Substitutions in a nanobody directed against a cysteine-rich CPCC domain

The target was a cysteine-rich CPCC domain-containing protein from Bacillales.

Target sequence: MKYTCQCCGYKTLREGTRDSYDICKVCFWEDDLVQNEDPDFEGGANEVSLRQAQRNFKLFGVSEMIYKNNVVKPVVGGYAKDKNFNPL

Starting nanobody, numbered sequentially along the chain: QVQLVETGGGLVQPGGSLRLSCTASGFDFDNQRMHWVRQAPGKGLEWLSSIKGGGVGISYADSVKGRFTISRDNAKNTLYLQMNSLQPDDTAVYFCARGPYPFRPSENDYWGQGTQVTVSS

Predicted structure:
């Protein structure tokens, strides 16, 4: 079972609970409980906040531009979008 | 079932080099942030370096910056630490760990057994 990435909304995470530390293959967001719960918190596992990462993904297809070569498109990876995903 | 096994330690002269390896099993290594930490005799744990699952997002402690290089080979489920310009103060047991950033030892259930590095004439 794959769990929903809070940045891009694709079901890319293999461990969907806290302390997973999974990195989403579609947008490269690292699953950080603090940043997921405080969407304006910067400088955790991800340099940008969750809110900024979602904006970056919408515009550029990646949570942070420095990782643009580390991601795959959802269709290439076979990842489904969570229909219940509500962006910030 | 999570296992981390460190190897590559040994005795080395001051100024020498060693490359440590950490072989991982029982989890999806390529999606996990990994760390190197060490414990010198009679001292607490000292965090040294971390690297994100994709081989990016690398950080070092000031004490090793410029001398140590963290890397990973996700095809081999292996984490590396290249240690150059070793000095007696680098003598310690070296551990790899899976865990959060910033590193918090009390929350890591997944530690290796450690490998001894001794820097001595």
């Amino acid at each position: 079972m794959k769990y929903t990435c809070q940045c891009c909304g694709y079901k890319t995470l293999r461990e969907g609970t806290r302390d997973s530390y999974d990195i989403c293959k579609v947008c490269f967001w690292e699953d950080d409980l603090v940043q997921n719960e405080d969407p304006d918190f910067e400088g955790g596992a991800n340099e940008v906040s969750l809110r900024q990462a979602q904006r970056n993904f919408k515009l550029f297809g990646v949570s942070e531009m420095i990782y643009k070569n580390n991601v795959v498109k959802p269709v290439v990876g076979g990842y489904a979008k969570d229909k219940n995903f509500n962006p910030l | 079932q999570v296992q981390l096994v460190e190897t590559g330690g040994g005795l080395v002269q001051p100024g020498g080099s060693l490359r440590l390896s950490c072989t991982a099993s029982g989890f999806d290594f390529d999606n996990q942030r990994m760390h190197w930490v060490r414990q010198a005799p009679g001292k607490g744990l000292e965090w040294l370096s971390s690297i994100k699952g994709g081989g990016v997002g690398i950080s070092y402690a000031d004490s090793v910056k410029g001398r140590f290089t963290i890397s990973r080979d996700n095809a081999k489920n292996t984490l590396y630490l290249q240690m150059n310009s070793l000095q007696p103060d680098d003598t310690a047991v070296y551990f790899c760990a899976r865990g959060p950033y910033p590193f918090r030892p009390s929350e890591n259930d997944y530690w290796g057994q450690g490998t001894q590095v001794t820097v001595s004439s």

All structures and binding outcomes were computed, and none was tested by experiment.

The first design, D28W/R33F, replaced two charged CDR1 residues with aromatic ones. Their original contacts were unknown, because the starting nanobody could not be placed reliably on the target. Computed binding went down. The variant's placement was also uncertain, leaving the loss unexplained, and the starting sequence was kept.

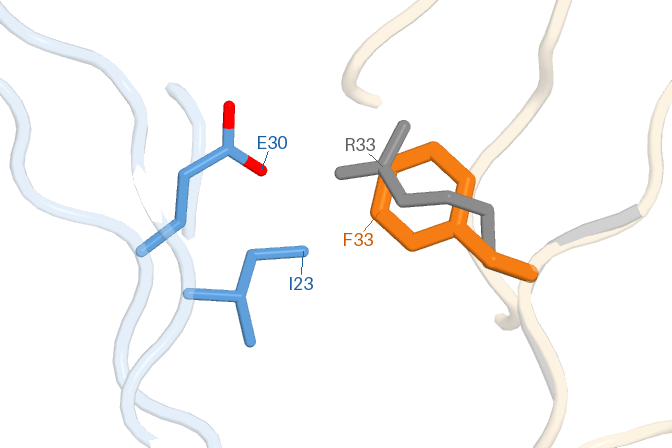
R33F near target I23 and E30, with the earlier binder superposed on the new pose, the old side chain in gray, the new in orange and target residues in blue. Dashes in these pictures mark polar contacts in a single prediction; the text counts only contacts that most of the models share.

R33T/E107D put a small polar residue at the same CDR1 arginine and shortened an acidic side chain in CDR3, again with no known contacts to start from. It was a poorer predicted binder than the start, and no dependable model of the complex emerged to show why.

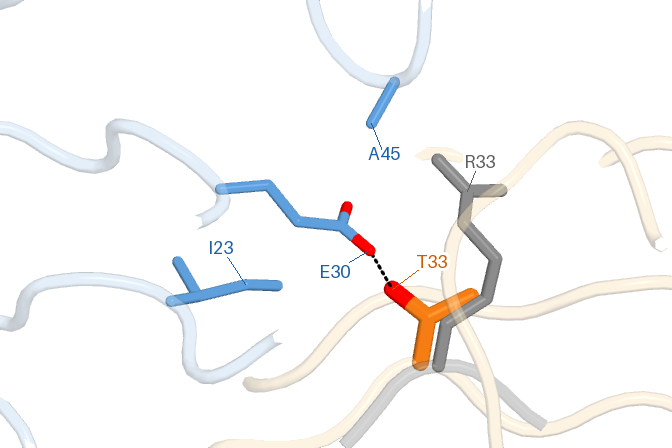
R33T with target I23, E30 and A45.

N31S shortened a polar CDR1 residue whose partners were likewise undefined. Computed binding stayed about level, and the substitution was not adopted. The variant could nevertheless be placed, with S31 hydrogen-bonding to target D22 and pairing its backbone with that of target I23.

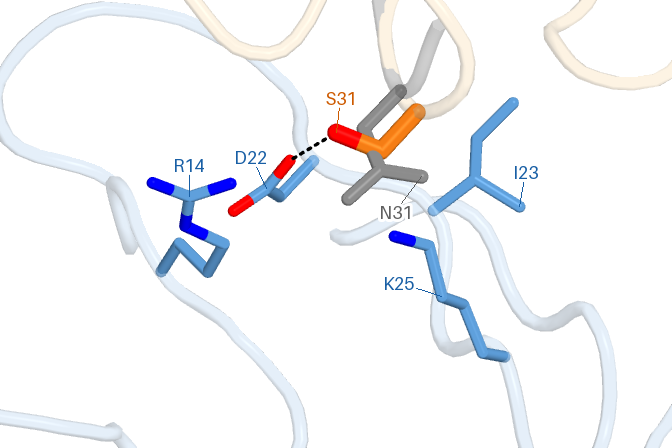
N31S beside target R14, D22, I23 and K25.

P100H exchanged a CDR3 proline of unknown contacts for histidine. The prediction was essentially unchanged and the binding mode remained unresolved, so the start was still the best design so far.

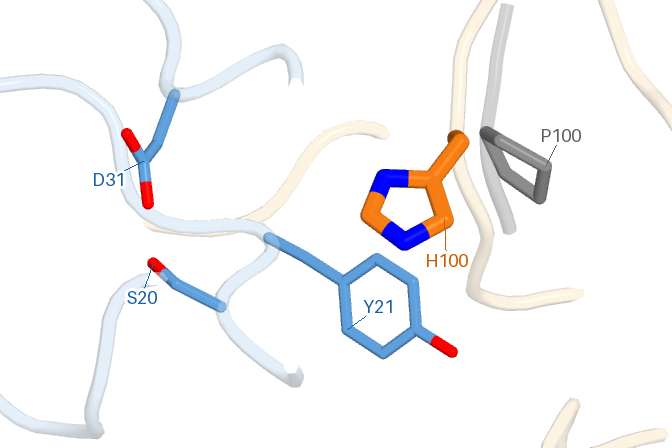
P100H with target S20, Y21 and D31.

P100G removed the side chain of that same proline altogether. Computed binding went up, making this the best design so far. The nanobody now had a defined position, in which G100 only grazed target Y21. Since histidine had also removed the proline ring without benefit, the gain probably reflected glycine's small size or unusual backbone freedom, which may have let CDR3 settle against the target.

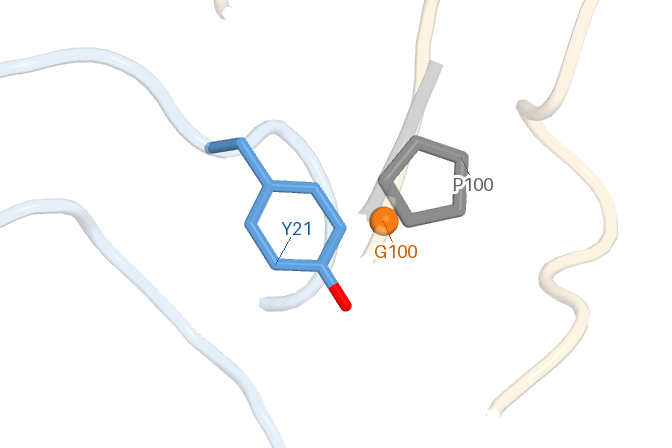
P100G next to target Y21.

On the P100G background, D30S/V56I altered D30 in CDR1, which had no consistent partner, and V56 in CDR2, which rested against target F28 and Y67. The result was a predicted loss, and the complex could no longer be modelled with confidence. Isoleucine may have crowded the aromatic rings, but its effect could not be separated from that of D30S.

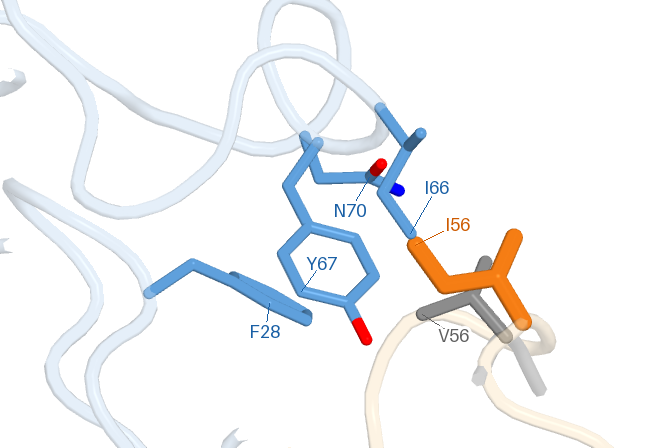
V56I among target F28, I66, Y67 and N70.

V56D placed a carboxylate where the valine met target F28 and Y67. Computed binding fell sharply. No reliable placement was obtained, but a likely cause was the cost of stripping water from a charged group to set it against an aromatic surface.

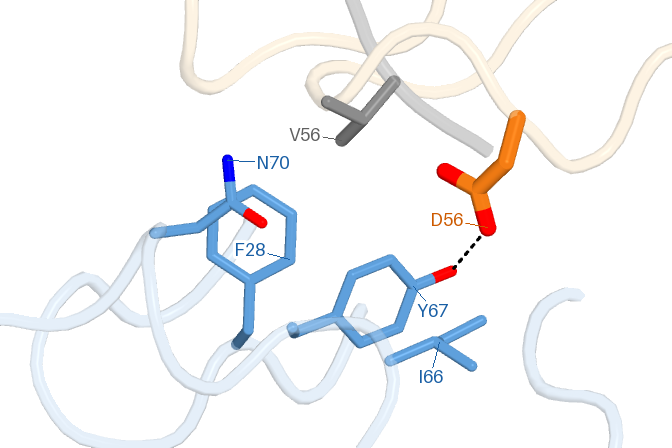
V56D among target F28, I66, Y67 and N70.

K52R/G100P restored the proline at the position near target Y21 and changed K52 in CDR2. That lysine lay against target I23 and Y67, formed a salt bridge with E30 and hydrogen-bonded to the A45 backbone. The design was a far poorer predicted binder, with no well-defined complex. Undoing P100G presumably contributed, and the bulkier arginine may also have fitted badly.

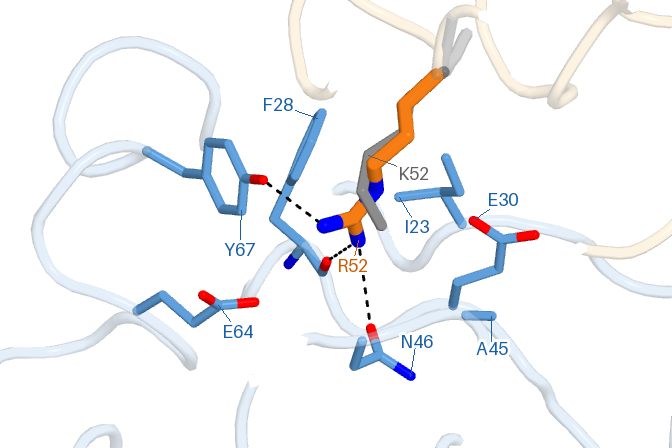
K52R with surrounding target residues, including I23, F28, E30, A45 and Y67.

N31V replaced an asparagine that, in the best design so far, hydrogen-bonded to target D22, K25 and the I23 backbone while also leaning on I23. Computed binding decreased, and the nanobody's position became uncertain. Valine is branched and cannot form side-chain hydrogen bonds, which probably suited this polar site poorly.

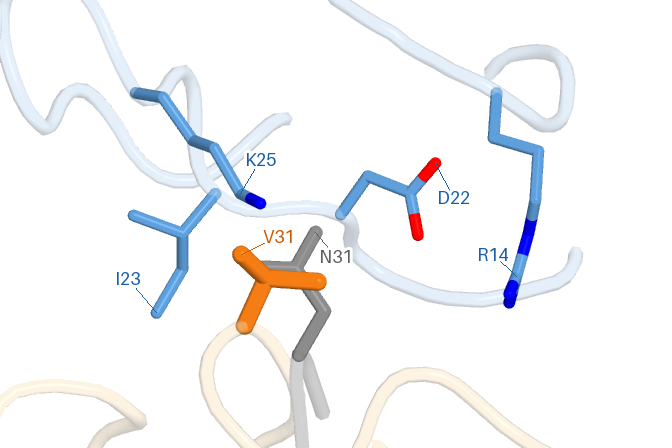
N31V beside target R14, D22, I23 and K25.

R33D reversed the charge of an arginine that lay along target E30, formed a salt bridge with it and hydrogen-bonded to the target A45 backbone. A predicted loss followed. The new contacts could not be established, but aspartate would be expected to repel E30 and to lack the reach of arginine.

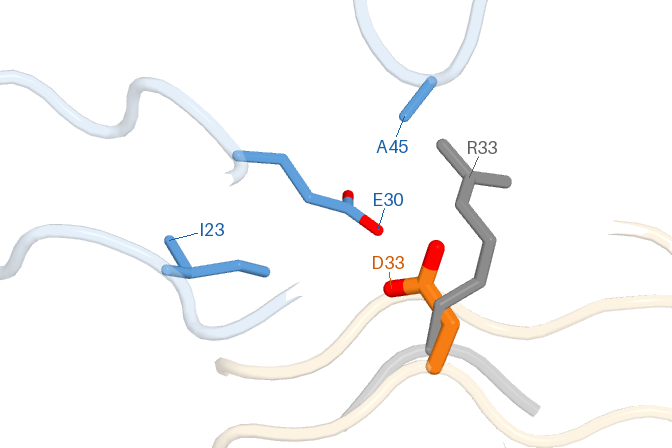
R33D with target I23, E30 and A45.

G53S/S106R changed two residues in only light contact with the target, G53 of CDR2 near I23 and F28, and S106 of CDR3 near D19. Computed binding hardly moved, and neither substitution was kept. S53 remained marginal and R106 brushed target Y21. Binder K52 gained contact with target F28, while binder E107 came close to the like charge of target D19, so small effects may have cancelled.

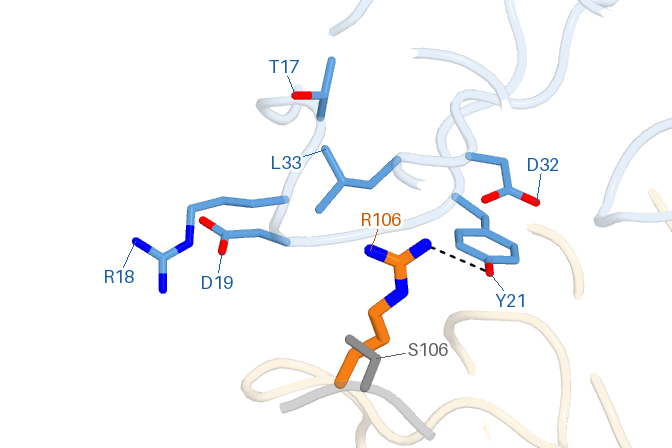
S106R with nearby target residues, including R18, D19 and Y21.

Q32H/G53P paired a proline at the glycine near target I23 and F28 with a histidine in place of CDR1 Q32, which only skimmed target E15, S20, Y21 and D22. The predicted gain was large, and both substitutions joined P100G in the best design so far. H32 hydrogen-bonded to E15 and lay against D22, while P53 packed against I23 and F28.

Elsewhere, binder K52 gained contact with target F28 and a hydrogen bond to Y67 but lost its salt bridge with E30. Binder Y101 formed a backbone hydrogen bond with target A45, whereas the packing of binder D28 against target R14 and a bond from binder N31 to the target I23 backbone were lost. Both new rings appeared to turn loose contacts into close ones, and proline may have stiffened CDR2, but the credit could not be assigned to either alone.

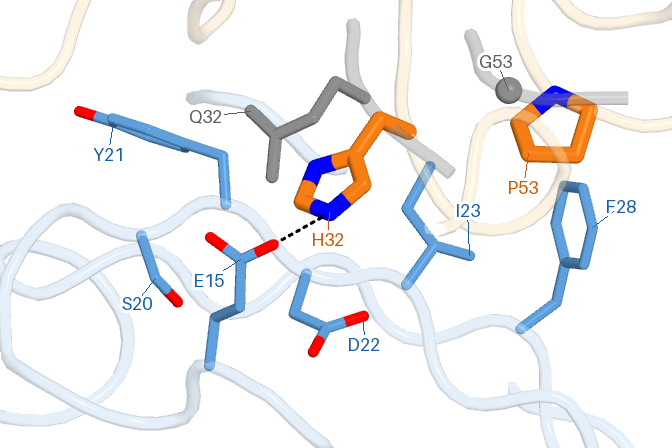
Q32H/G53P with target E15, S20, Y21, D22, I23 and F28.

Y101E replaced the CDR3 tyrosine whose backbone was bonded to that of target A45. Computed binding went down. E101 touched target G44 and hydrogen-bonded to the A45 backbone, but it sat close to target D32. Binder R33 lost its bond to A45, and binder K52 traded packing against target Y67 for bonds to E30 and A45. Repulsion from D32 plausibly outweighed the added contacts.

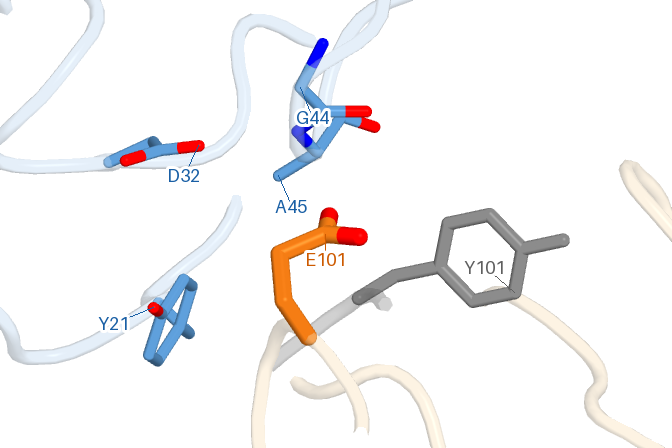
Y101E with target Y21, D32, G44 and A45.

P53M/R98M introduced methionine both at the proline lying against target I23 and F28 and at a CDR3 arginine salt-bridged to target E15. This was a much poorer predicted binder. M53 kept only the F28 contact, and M98 merely grazed target Y21. Binder H32 also lost its bond to E15, and binder N108 its packing against target D19. Depriving E15 of these partners and loosening the fit at I23 could each have contributed.

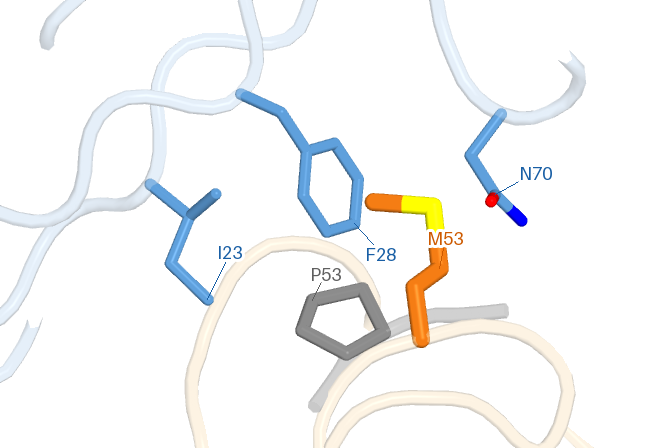
P53M with target I23, F28 and N70.

P102L changed a CDR3 proline that made only glancing contact with target G44. Computed binding dropped steeply. L102 found no stable partner, and although binder Y101 now lay against G44, both it and binder R33 lost their hydrogen bonds to the target A45 backbone. R33 also ceased to pack against target E30. The proline therefore seemed to act indirectly, holding the loop in a shape that positioned other residues.

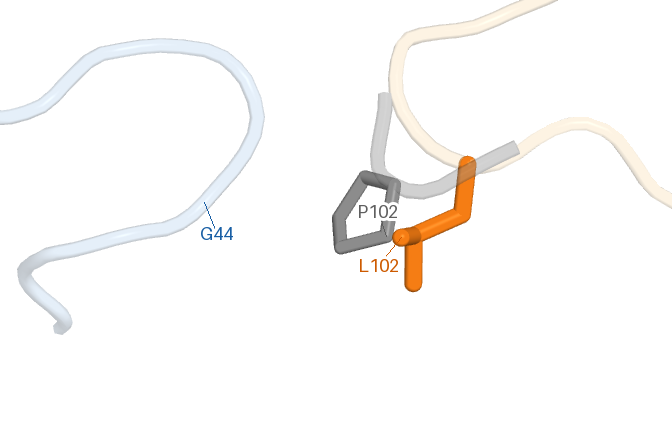
P102L next to target G44.

N31S was then made on the Q32H/G53P/P100G background, where the asparagine hydrogen-bonded to target K25 and paired its backbone with that of target I23. Computed binding rose, and the variant became the best design so far. S31 kept the backbone bond, while target K25 switched its salt bridge from binder D30 to binder D28. The smaller polar side chain may have allowed this rearrangement. Because N31S had been neutral in the starting nanobody, its benefit apparently depended on the substitutions made since.

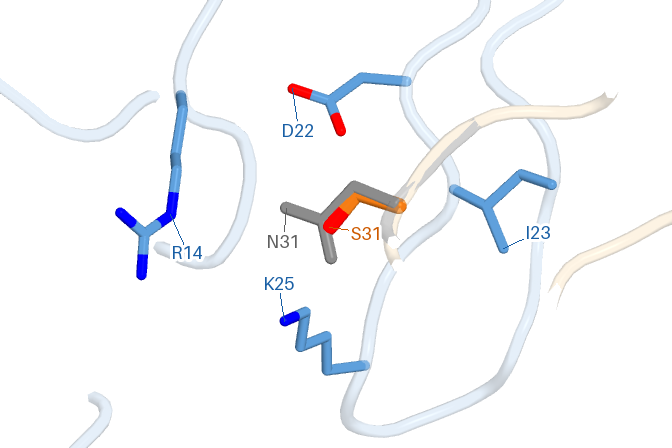
N31S in the Q32H/G53P/P100G nanobody, beside target R14, D22, I23 and K25.

D30Y put an aromatic ring in place of an aspartate that now scarcely reached target K25. The design was a poorer predicted binder. Y30 made the same faint contact, so the contacts did not explain the loss.

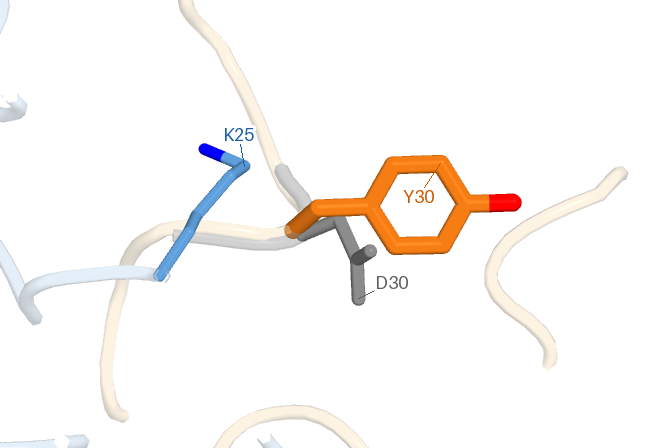
D30Y next to target K25.

D28T/G57I altered D28, which lay against target R14 and formed salt bridges with R14 and K25, together with G57 of CDR2, which lightly touched target Y67. A large predicted loss resulted, and the variant could not be placed reliably. Threonine could not have maintained the salt bridges, and isoleucine may have strained or crowded CDR2, but neither substitution was examined alone.

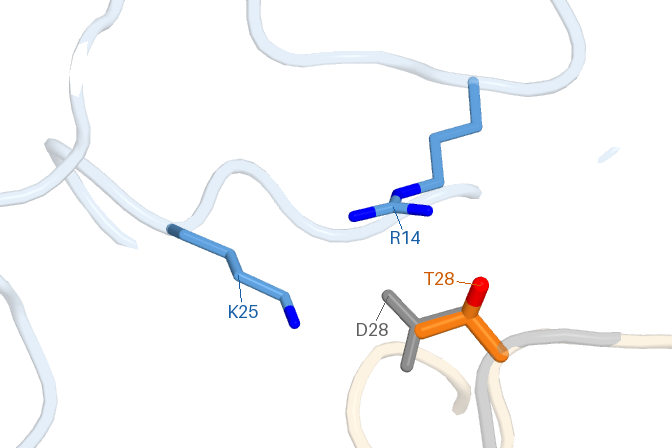
D28T near target R14 and K25, with the variant superposed on the earlier design's pose.

H32D replaced the histidine that rested on target D22 and hydrogen-bonded to target E15 and the S20 backbone. Computed binding went down markedly. Binder D32 formed a salt bridge with target R14 but lay close to the negative charge of D22. Binder D28 lost its own bridge to R14, and binder S31 its backbone bond to target I23. Despite some new contacts elsewhere, a carboxylate in this acidic site probably displaced CDR1.

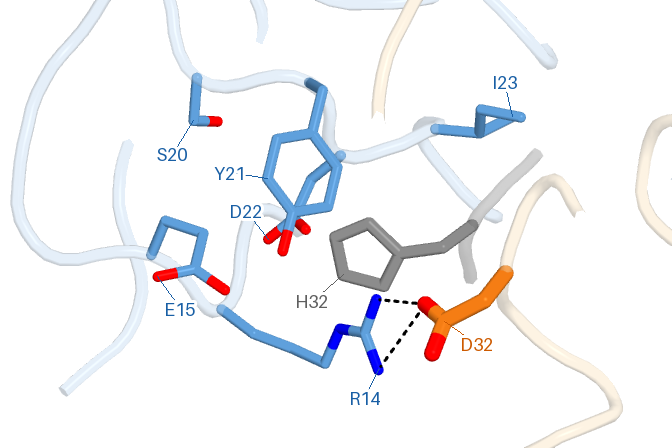
H32D with target R14, E15, S20, Y21, D22 and I23.

The best design overall carried N31S/Q32H/G53P/P100G and was a far better predicted binder than the start, with a confidently modelled interface on loops of the target.

Its sequence was: QVQLVETGGGLVQPGGSLRLSCTASGFDFDSHRMHWVRQAPGKGLEWLSSIKPGGVGISYADSVKGRFTISRDNAKNTLYLQMNSLQPDDTAVYFCARGGYPFRPSENDYWGQGTQVTVSS

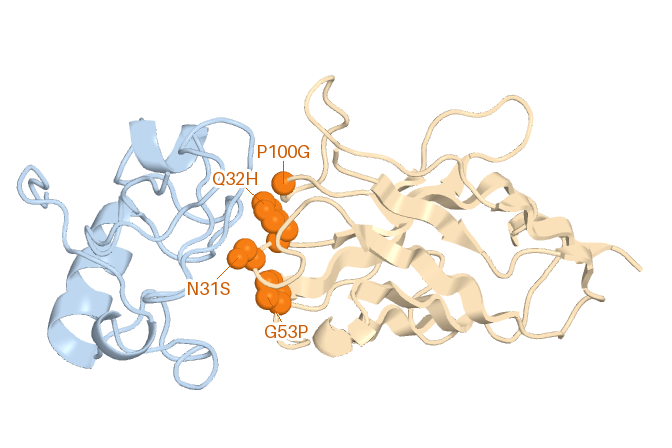
The whole final complex, with the target in pale blue, the binder in pale orange and side chains that differ from the start as orange spheres.

Overall, the predictions favored a binder that matched the target's charges locally. Binder R33 and R98 paired with target E30 and E15, respectively, and the acidic binder D28 faced target R14 and K25. Polar residues filled the sites nearby, with binder H32 at target E15, S20 and D22, binder N108 at target D19, and a small serine at position 31. The hydrophobic patch of target I23, F28 and Y67 was best covered by the compact P53 and V56 and the long side chain of K52. Backbone hydrogen bonds joined binder S31 to target I23 and binder Y101 to target A45, while G100 and P102 appeared to matter through the shape of CDR3.

The predictions disfavored acidic residues at binder positions 32, 33 and 101, all near target carboxylates, and at position 56, against the aromatic patch. They also disfavored valine at 31, tyrosine at 30 and leucine at 102, the latter two showing that a residue with little target contact was not necessarily free to change.